The target is the DUF2551 domain-containing protein from Methanohalobium.

Target sequence: MDSLQLKIKHRLQKFIEKDEDGVRSNILCVFLNKNKLTIDDLYSIITTKYNISRNSVASMVGYIQSKLGIIQSYKKDYKSPTVYYLKDKYAFIIKMVLKQKFTVS

Starting nanobody, numbered sequentially along the chain: QVQLQESGGGLVQAGGSLRLSCAASGTNSGFYAFGWYRQAPGKQREWVAGIFGGDFIIYADFVKGRFTISRDNAKNTVFLQMNSLKPEDTAVYYCNRGKRTKSGKTNPWGKGTQVTVSS

Co-folded model of the target and the binder:
């Protein structure tokens, strides 16, 4: 694991440490299962289990992109929604960190 | 806190199959990650499989495709289909939710369900 990947692992660990309601973990899981998502796609999935606003979901995705650096985005044009997708090389790190939720202590 | 009731264990011959069930009850707005665990006599409890709310599934390496975790969200039930059972799989099997935080306390364990695999 290179030095950037270690930094991203530490960021992910801290991100998950404050995941008391499970929203953060669920968002990461959706990115692991889906190739490409808009905020509306993610919102529709997350609201099946959580009473959470679209703005909160959007803010979380922005944080994941800007502070964790594990997803990318693009727009086809100004009128099209932003599409987000996981950088493939970080999938194994996300899985590793999520497994920590099942540690027996 | 989530109350958990495991069922479906029993005595089975090596190579056989069992389907375990875990009924969850109680209120928990963040309740979406579940794991199966097992504890053989004289050994520490070990994780077997986990499922997250987005149907993302992770298995322990020793499972090697023999077990399948699934869930029925409408009935708040998690399952473990165990195939190609070996005597080494003999243990009490428990379900539990995943930790909310790394330093958080584990939800109280249920009674578990005994699985005994004879040679």

Every structure and every effect on binding described here comes from computation, not from experiment.

## Round 1: Positions 32, 50 and 51

Does the binder gain or lose affinity if we change tyrosine 32 to leucine, glycine 50 to tyrosine and isoleucine 51 to lysine? It is predicted to lose heavily, so the starting design remains the parent sequence. Binder Tyr32 originally rests on target Gly22 and Ser25, while Gly50 and Ile51 graze target Phe102. The variant has no reliable placement on the target, and we cannot tell which change is responsible.

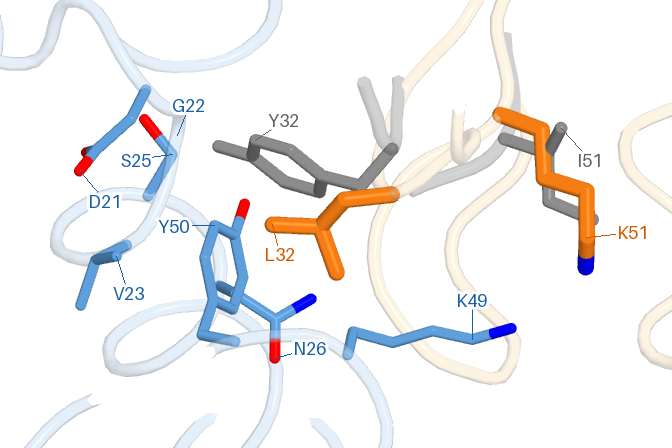
Tyrosine 32 to leucine and isoleucine 51 to lysine, with old side chains gray, new ones orange, and target residues, including Gly22 and Ser25, blue. Dashes in these pictures mark polar contacts in a single prediction; the text goes by what most predictions agree on, which may be fewer bonds.

## Round 2: Position 58

How does isoleucine 58 to leucine stack up against the parent sequence? It comes out ahead in predicted binding and is carried forward. Both side chains lie against target Lys99 from CDR2, and binder Gly54 actually loses a backbone hydrogen bond to target Asn33. Leucine's different branching may fit better, but the contacts do not explain the gain.

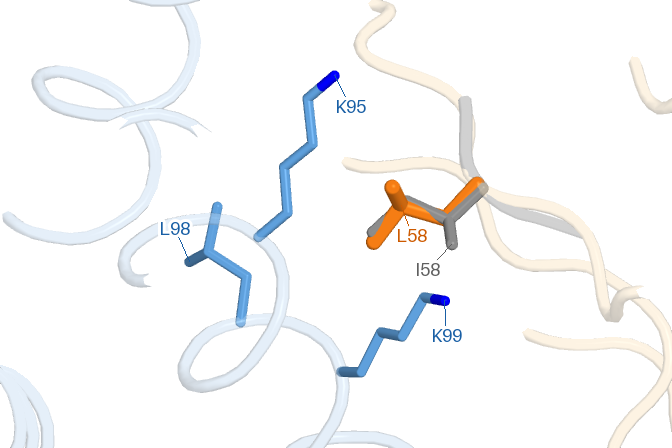
Isoleucine 58 to leucine, with target Lys95, Leu98 and Lys99.

## Round 3: Positions 50 and 99

What is your best estimate: do glycine 50 to phenylalanine and lysine 99 to tyrosine strengthen, weaken or preserve binding? They weaken it greatly, by this prediction. In the parent sequence, binder Lys99 in CDR3 hydrogen-bonds through its backbone to target Lys101. Now no dependable complex emerges. A ring at position 50 may crowd target Phe102, though either change could be at fault.

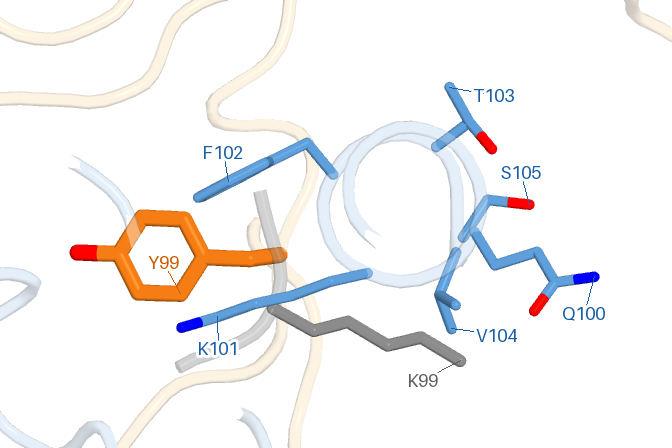
Binder lysine 99 to tyrosine, with target Gln100 through Ser105.

## Round 4: Position 35

Is there any binding penalty from glycine 35 to methionine? Yes, a large predicted one. Binder Gly35, in CDR1, only brushes target Phe102, yet this change alone leaves the binder without a convincing pose. Glycine probably leaves room for the target's ring, and methionine would fill that room.

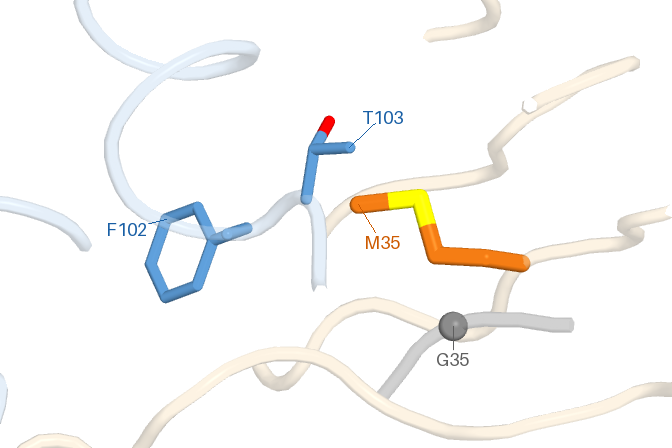
Glycine 35 to methionine, with target Phe102 and Thr103.

## Round 5: Position 52

Can you tell me whether phenylalanine 52 to serine gains or loses affinity? It loses, according to the model. Binder Phe52, in CDR2, nestles among target Cys29, Leu98 and Phe102. With serine, the binder sits differently and this position meets target Ile45. A small polar side chain presumably cannot hold the original hydrophobic patch.

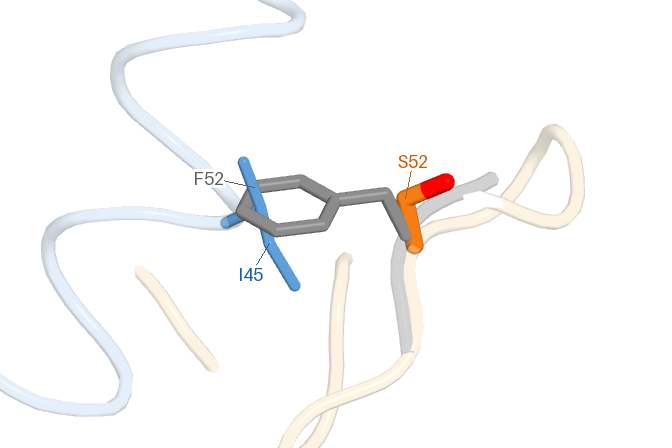
Phenylalanine 52 to serine, with target Ile45 and the old binder laid onto the new pose.

## Round 6: Position 59

How does tyrosine 59 to methionine compare with the parent sequence? It is roughly level in predicted binding and is not kept. Binder Tyr59 hardly reaches target Lys99, and methionine makes no lasting contact, which suggests a peripheral position. Elsewhere, binder Phe31 picks up contact with target Tyr50, without evident benefit.

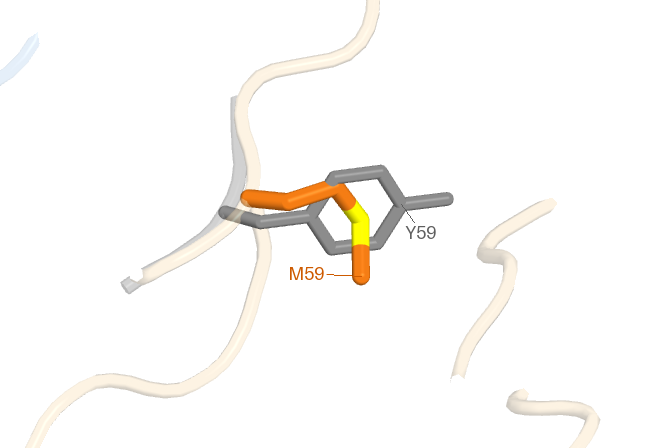
Tyrosine 59 to methionine, with no target residue close enough to draw.

## Round 7: Positions 50, 53 and 102

Would you expect glycine 50 to valine, glycine 53 to aspartate and lysine 102 to tyrosine to strengthen, weaken or preserve binding? They weaken it sharply, by the computed estimate. In the parent sequence, the backbone of binder Gly53 bonds to target Lys49, and binder Lys102 leans on target Glu17. The variant finds no trustworthy pose. That has now accompanied three replacements of Gly50, suggesting tight space there, although none is tested alone.

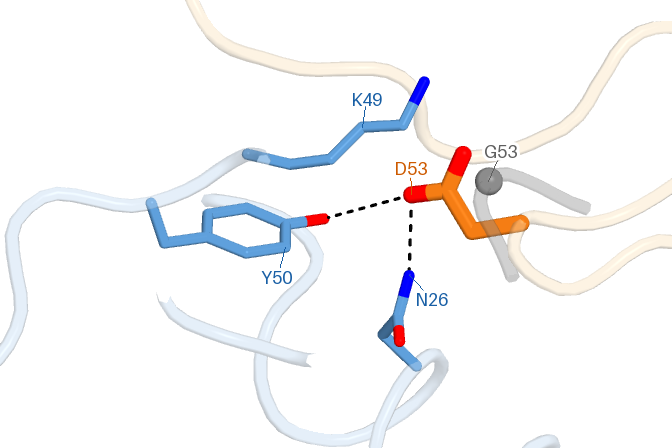
Glycine 53 to aspartate, with target Asn26, Lys49 and Tyr50.

## Round 8: Positions 31, 52 and 58

Any binding penalty from phenylalanine 31 to aspartate, phenylalanine 52 to leucine and leucine 58 to glycine? Yes, a penalty is predicted. Binder Phe31 lies against target Lys49 and bonds through its backbone to target Tyr50, whereas aspartate only skims target Asp21 and Lys49. Binder Leu52 keeps target Cys29 and Phe102 but trades Leu98 for Ser25, and Gly58 lets go of target Lys99. All three shed hydrophobic surface, a plausible shared cause.

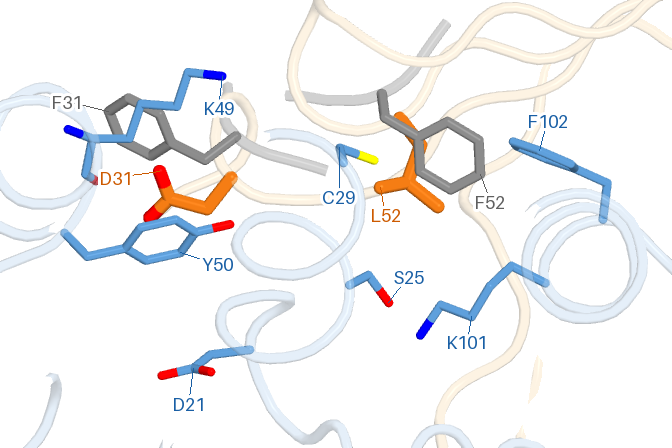
Phenylalanine 52 to leucine and phenylalanine 31 to aspartate, with target residues including Cys29, Lys49 and Phe102.

## Round 9: Position 52

Does phenylalanine 52 to arginine gain or lose affinity? It loses a great deal in the prediction, and no credible bound arrangement remains. Arginine is large, but it brings a charge to where the ring meets target Cys29, Leu98 and Phe102. Taken with serine, this suggests that the site needs nonpolar bulk.

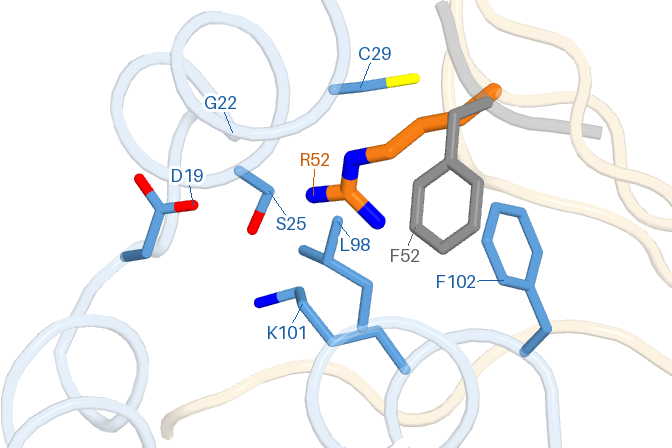
Phenylalanine 52 to arginine, with target residues including Cys29, Leu98 and Phe102.

## Round 10: Position 59

Where does tyrosine 59 to tryptophan stand against the parent sequence? About level in modelled binding, so tyrosine stays. The larger ring still only grazes target Lys99, while binder Leu58 adds contact with target Leu98. With a flexible chain and a bigger ring both tolerated, position 59 appears to contribute little.

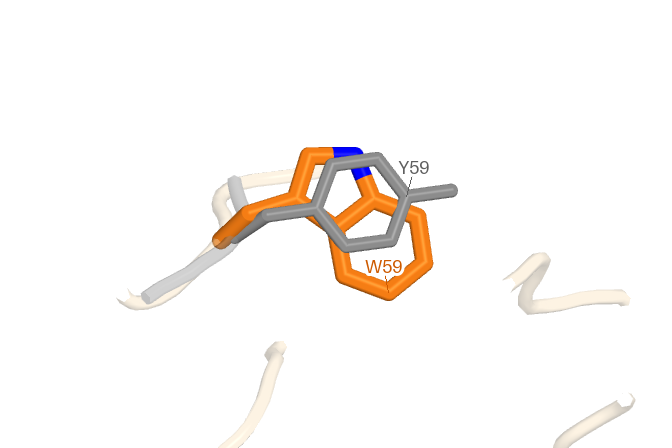
Tyrosine 59 to tryptophan, with no target residue near enough to show.

## Round 11: Positions 31 and 53

What is your estimate for phenylalanine 31 to tyrosine with glycine 53 to valine: stronger, weaker or preserved binding? Preserved, by this prediction, and the parent sequence stands. Binder Tyr31 stays against target Lys49 but lacks the backbone bond to target Tyr50. Binder Val53 rests on that lysine, and its backbone hydrogen bond moves from there to target Asn26. Gains and losses may cancel.

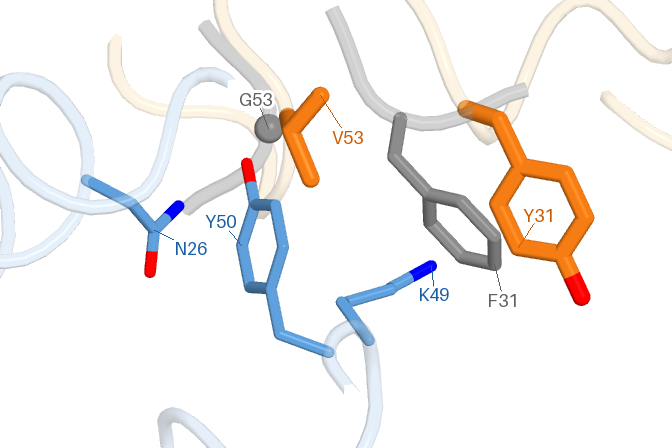
Glycine 53 to valine and phenylalanine 31 to tyrosine, with target Asn26, Lys49 and Tyr50.

## Round 12: Positions 31, 98 and 100

Do we pay a binding penalty for phenylalanine 31 to methionine, glycine 98 to arginine and arginine 100 to leucine? Yes, a steep one is predicted. Binder Met31 contacts target Tyr50 instead of Lys49. In CDR3, Arg98 and Leu100 press on target Lys101, which their predecessors only brush, and Arg98 bonds to its backbone. However, binder Lys99 loses its own backbone bonds to that residue. Those may matter more than the new contacts, though no change is isolated.

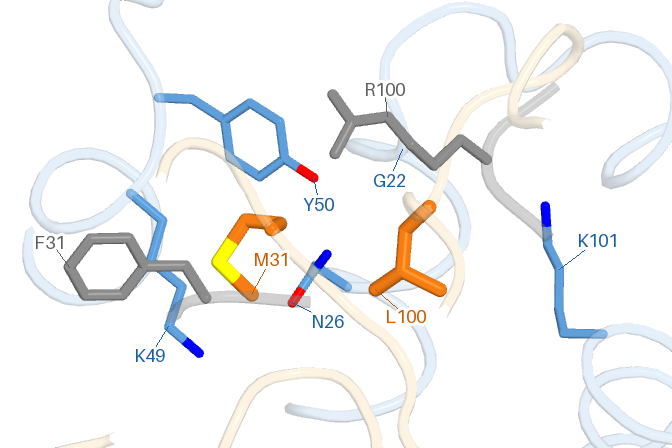
Arginine 100 to leucine and phenylalanine 31 to methionine, with target residues including Tyr50 and Lys101, and the old binder laid onto the new pose.

## Round 13: Positions 31 and 58

Is affinity gained or lost with phenylalanine 31 to glutamine and leucine 58 to glutamine? Lost, by a wide computed margin. The binder shifts: Gln31 has no stable partner, and Gln58 leaves target Lys99 to hydrogen-bond with target Asn26. Binder Tyr37 and Phe52 both lose target Phe102, and Phe52 also loses target Leu98. The polar pair seems to unseat the central hydrophobic contacts.

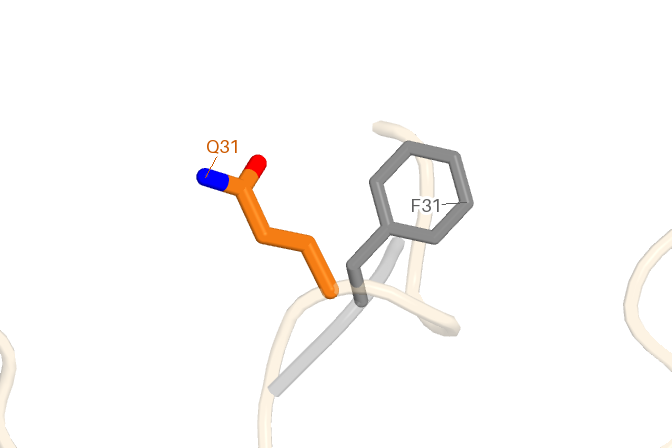
Phenylalanine 31 to glutamine, with the old binder laid onto the new pose and no target residue close enough to draw.

## Round 14: Positions 31 and 52

How do phenylalanine 31 to aspartate and phenylalanine 52 to asparagine stack up against the parent sequence? Behind it in predicted binding. The binder adopts another pose, with Asp31 disengaged and Asn52 bonding to target Ser44 and the backbone of target Asp41. As with serine, a polar residue at 52 leaves the hydrophobic patch, and the new bonds apparently do not compensate.

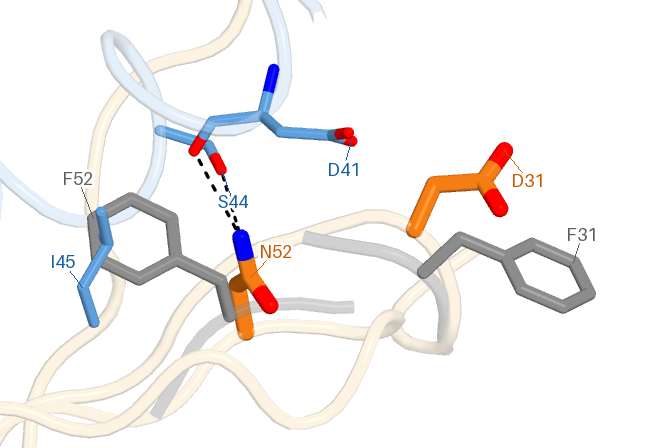
Phenylalanine 52 to asparagine and phenylalanine 31 to aspartate, with target Asp41, Ser44 and Ile45, and the old binder laid onto the new pose.

## Round 15: Positions 32, 33 and 53

Would you guess that tyrosine 32 to alanine, alanine 33 to isoleucine and glycine 53 to isoleucine strengthen, weaken or preserve binding? They strengthen it greatly, by this prediction, and all three enter the parent sequence.

Binder position 32 moves from target Gly22 and Lys101 to Lys49 and Tyr50. Binder Ile33 keeps target Phe102 and adds Gly22 and Asn26. Where glycine offers only a backbone bond to target Lys49, Ile53 covers target Asn26, Ile45, Ile46 and Lys49, with its backbone bonding to Asn26. Elsewhere, binder Asn73 gains a bond to target Lys49.

The broader nonpolar contact probably outweighs the costs: binder Arg71 nears the like-charged target Lys49, binder Tyr37 loses its bond to the backbone of target Phe102, and binder Lys102 leaves target Glu17. The credit belongs to the three changes together.

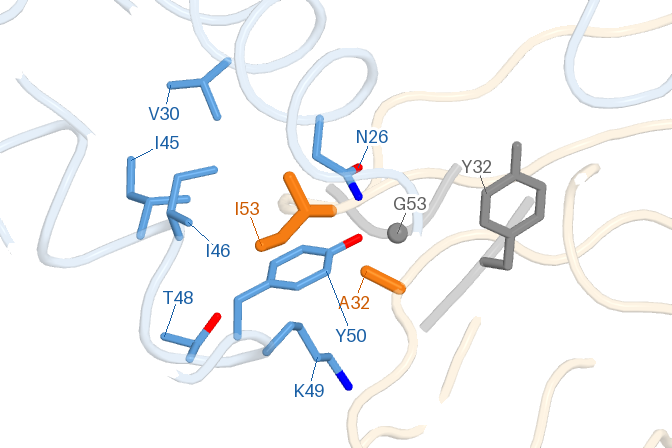
Glycine 53 to isoleucine and tyrosine 32 to alanine, with target residues including Asn26, Ile45, Ile46, Lys49 and Tyr50.

## Round 16: Positions 30 and 54

Any binding penalty from glycine 30 to asparagine and glycine 54 to asparagine? None; the model predicts a bonus, and both are carried forward. Each glycine scarcely touches the target. Now binder Asn30 lies against target Lys49 and hydrogen-bonds to it, while Asn54 contacts target Ile45 and restores the backbone bond to target Asn33. These sites seem to have room for a modest polar side chain, though either could supply the gain.

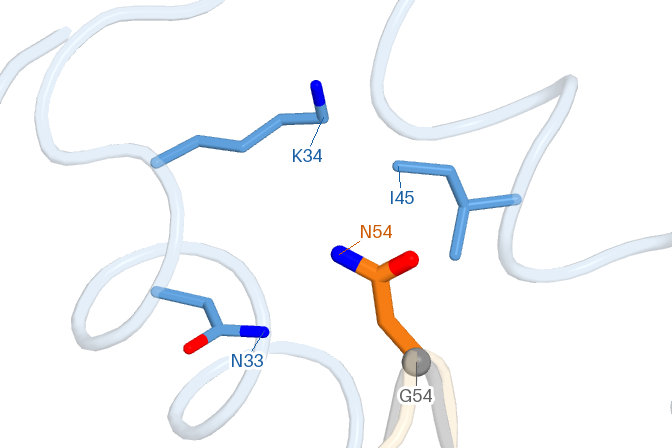
Glycine 54 to asparagine, with target Asn33, Lys34 and Ile45.

## Round 17: Positions 52, 53 and 101

Does the binder gain or lose affinity with phenylalanine 52 to valine, isoleucine 53 to leucine and threonine 101 to valine? It is predicted to lose heavily. Binder Val52 no longer reaches target Leu98 or Phe102, and Leu53 misses target Ile45 and Ile46. Binder Val101 exchanges a bond to the backbone of target Glu20 for contact with the charged target residues Lys18, Asp19 and Glu20. Lost hydrophobic contact in CDR2 is a likely cause, but the changes are not separated.

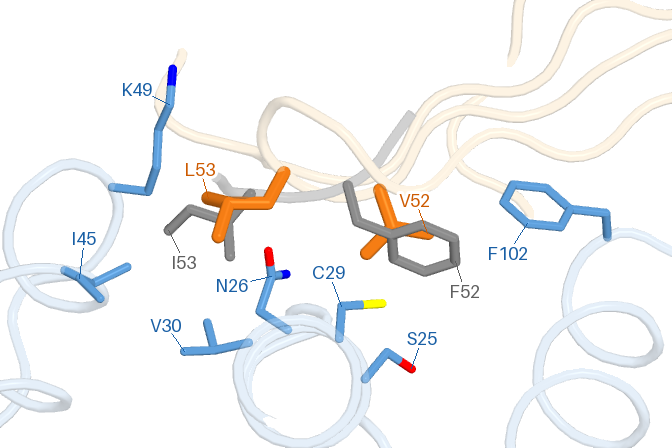
Isoleucine 53 to leucine and phenylalanine 52 to valine, with target residues including Asn26, Cys29, Ile45 and Phe102.

## What does this target want?

The best design comes from round 16, and its predicted binding is far better than at the start. It carries Asn30, Ala32, Ile33, Ile53, Asn54 and Leu58.

Final sequence: QVQLQESGGGLVQAGGSLRLSCAASGTNSNFAIFGWYRQAPGKQREWVAGIFINDFILYADFVKGRFTISRDNAKNTVFLQMNSLKPEDTAVYYCNRGKRTKSGKTNPWGKGTQVTVSS

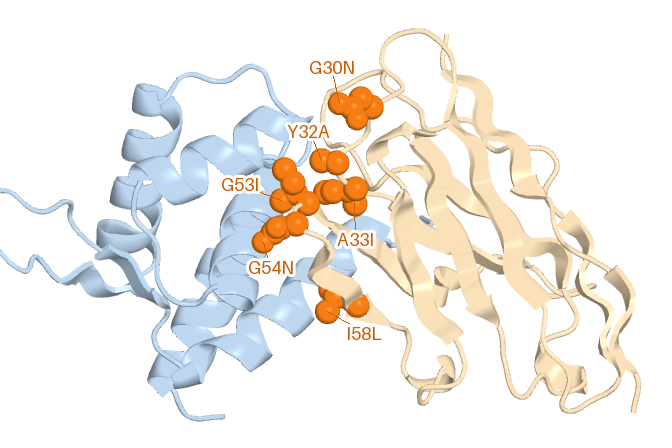
The whole final complex, with the target pale blue, the binder pale orange, and side chains that differ from the start as orange spheres.

The predictions favor a hydrophobic core in which binder Ile33, Tyr37, Trp47 and Phe52 surround target Phe102. Phe52 also reaches target Cys29 and Leu98, and every variant replacing it fares worse. Beside it, binder Phe56 covers target Cys29 and Leu32, and leucine is preferred to isoleucine at 58.

They also favor extending toward target Ile45, Ile46 and Lys49, with binder Ala32, Ile33 and Ile53 as a set and asparagines at 30 and 54 as a pair. In CDR3, they favor keeping the backbone bonds from binder Lys99 to target Lys101. Position 59 appears tolerant.

What should we avoid? The predictions argue against polar or charged residues at binder position 52 and bulk at 35. Less certainly, since these changes only come in combinations, they argue against enlarging Gly50, shrinking Phe52 to an aliphatic side chain, removing the ring at 31, and putting glycine or glutamine at 58.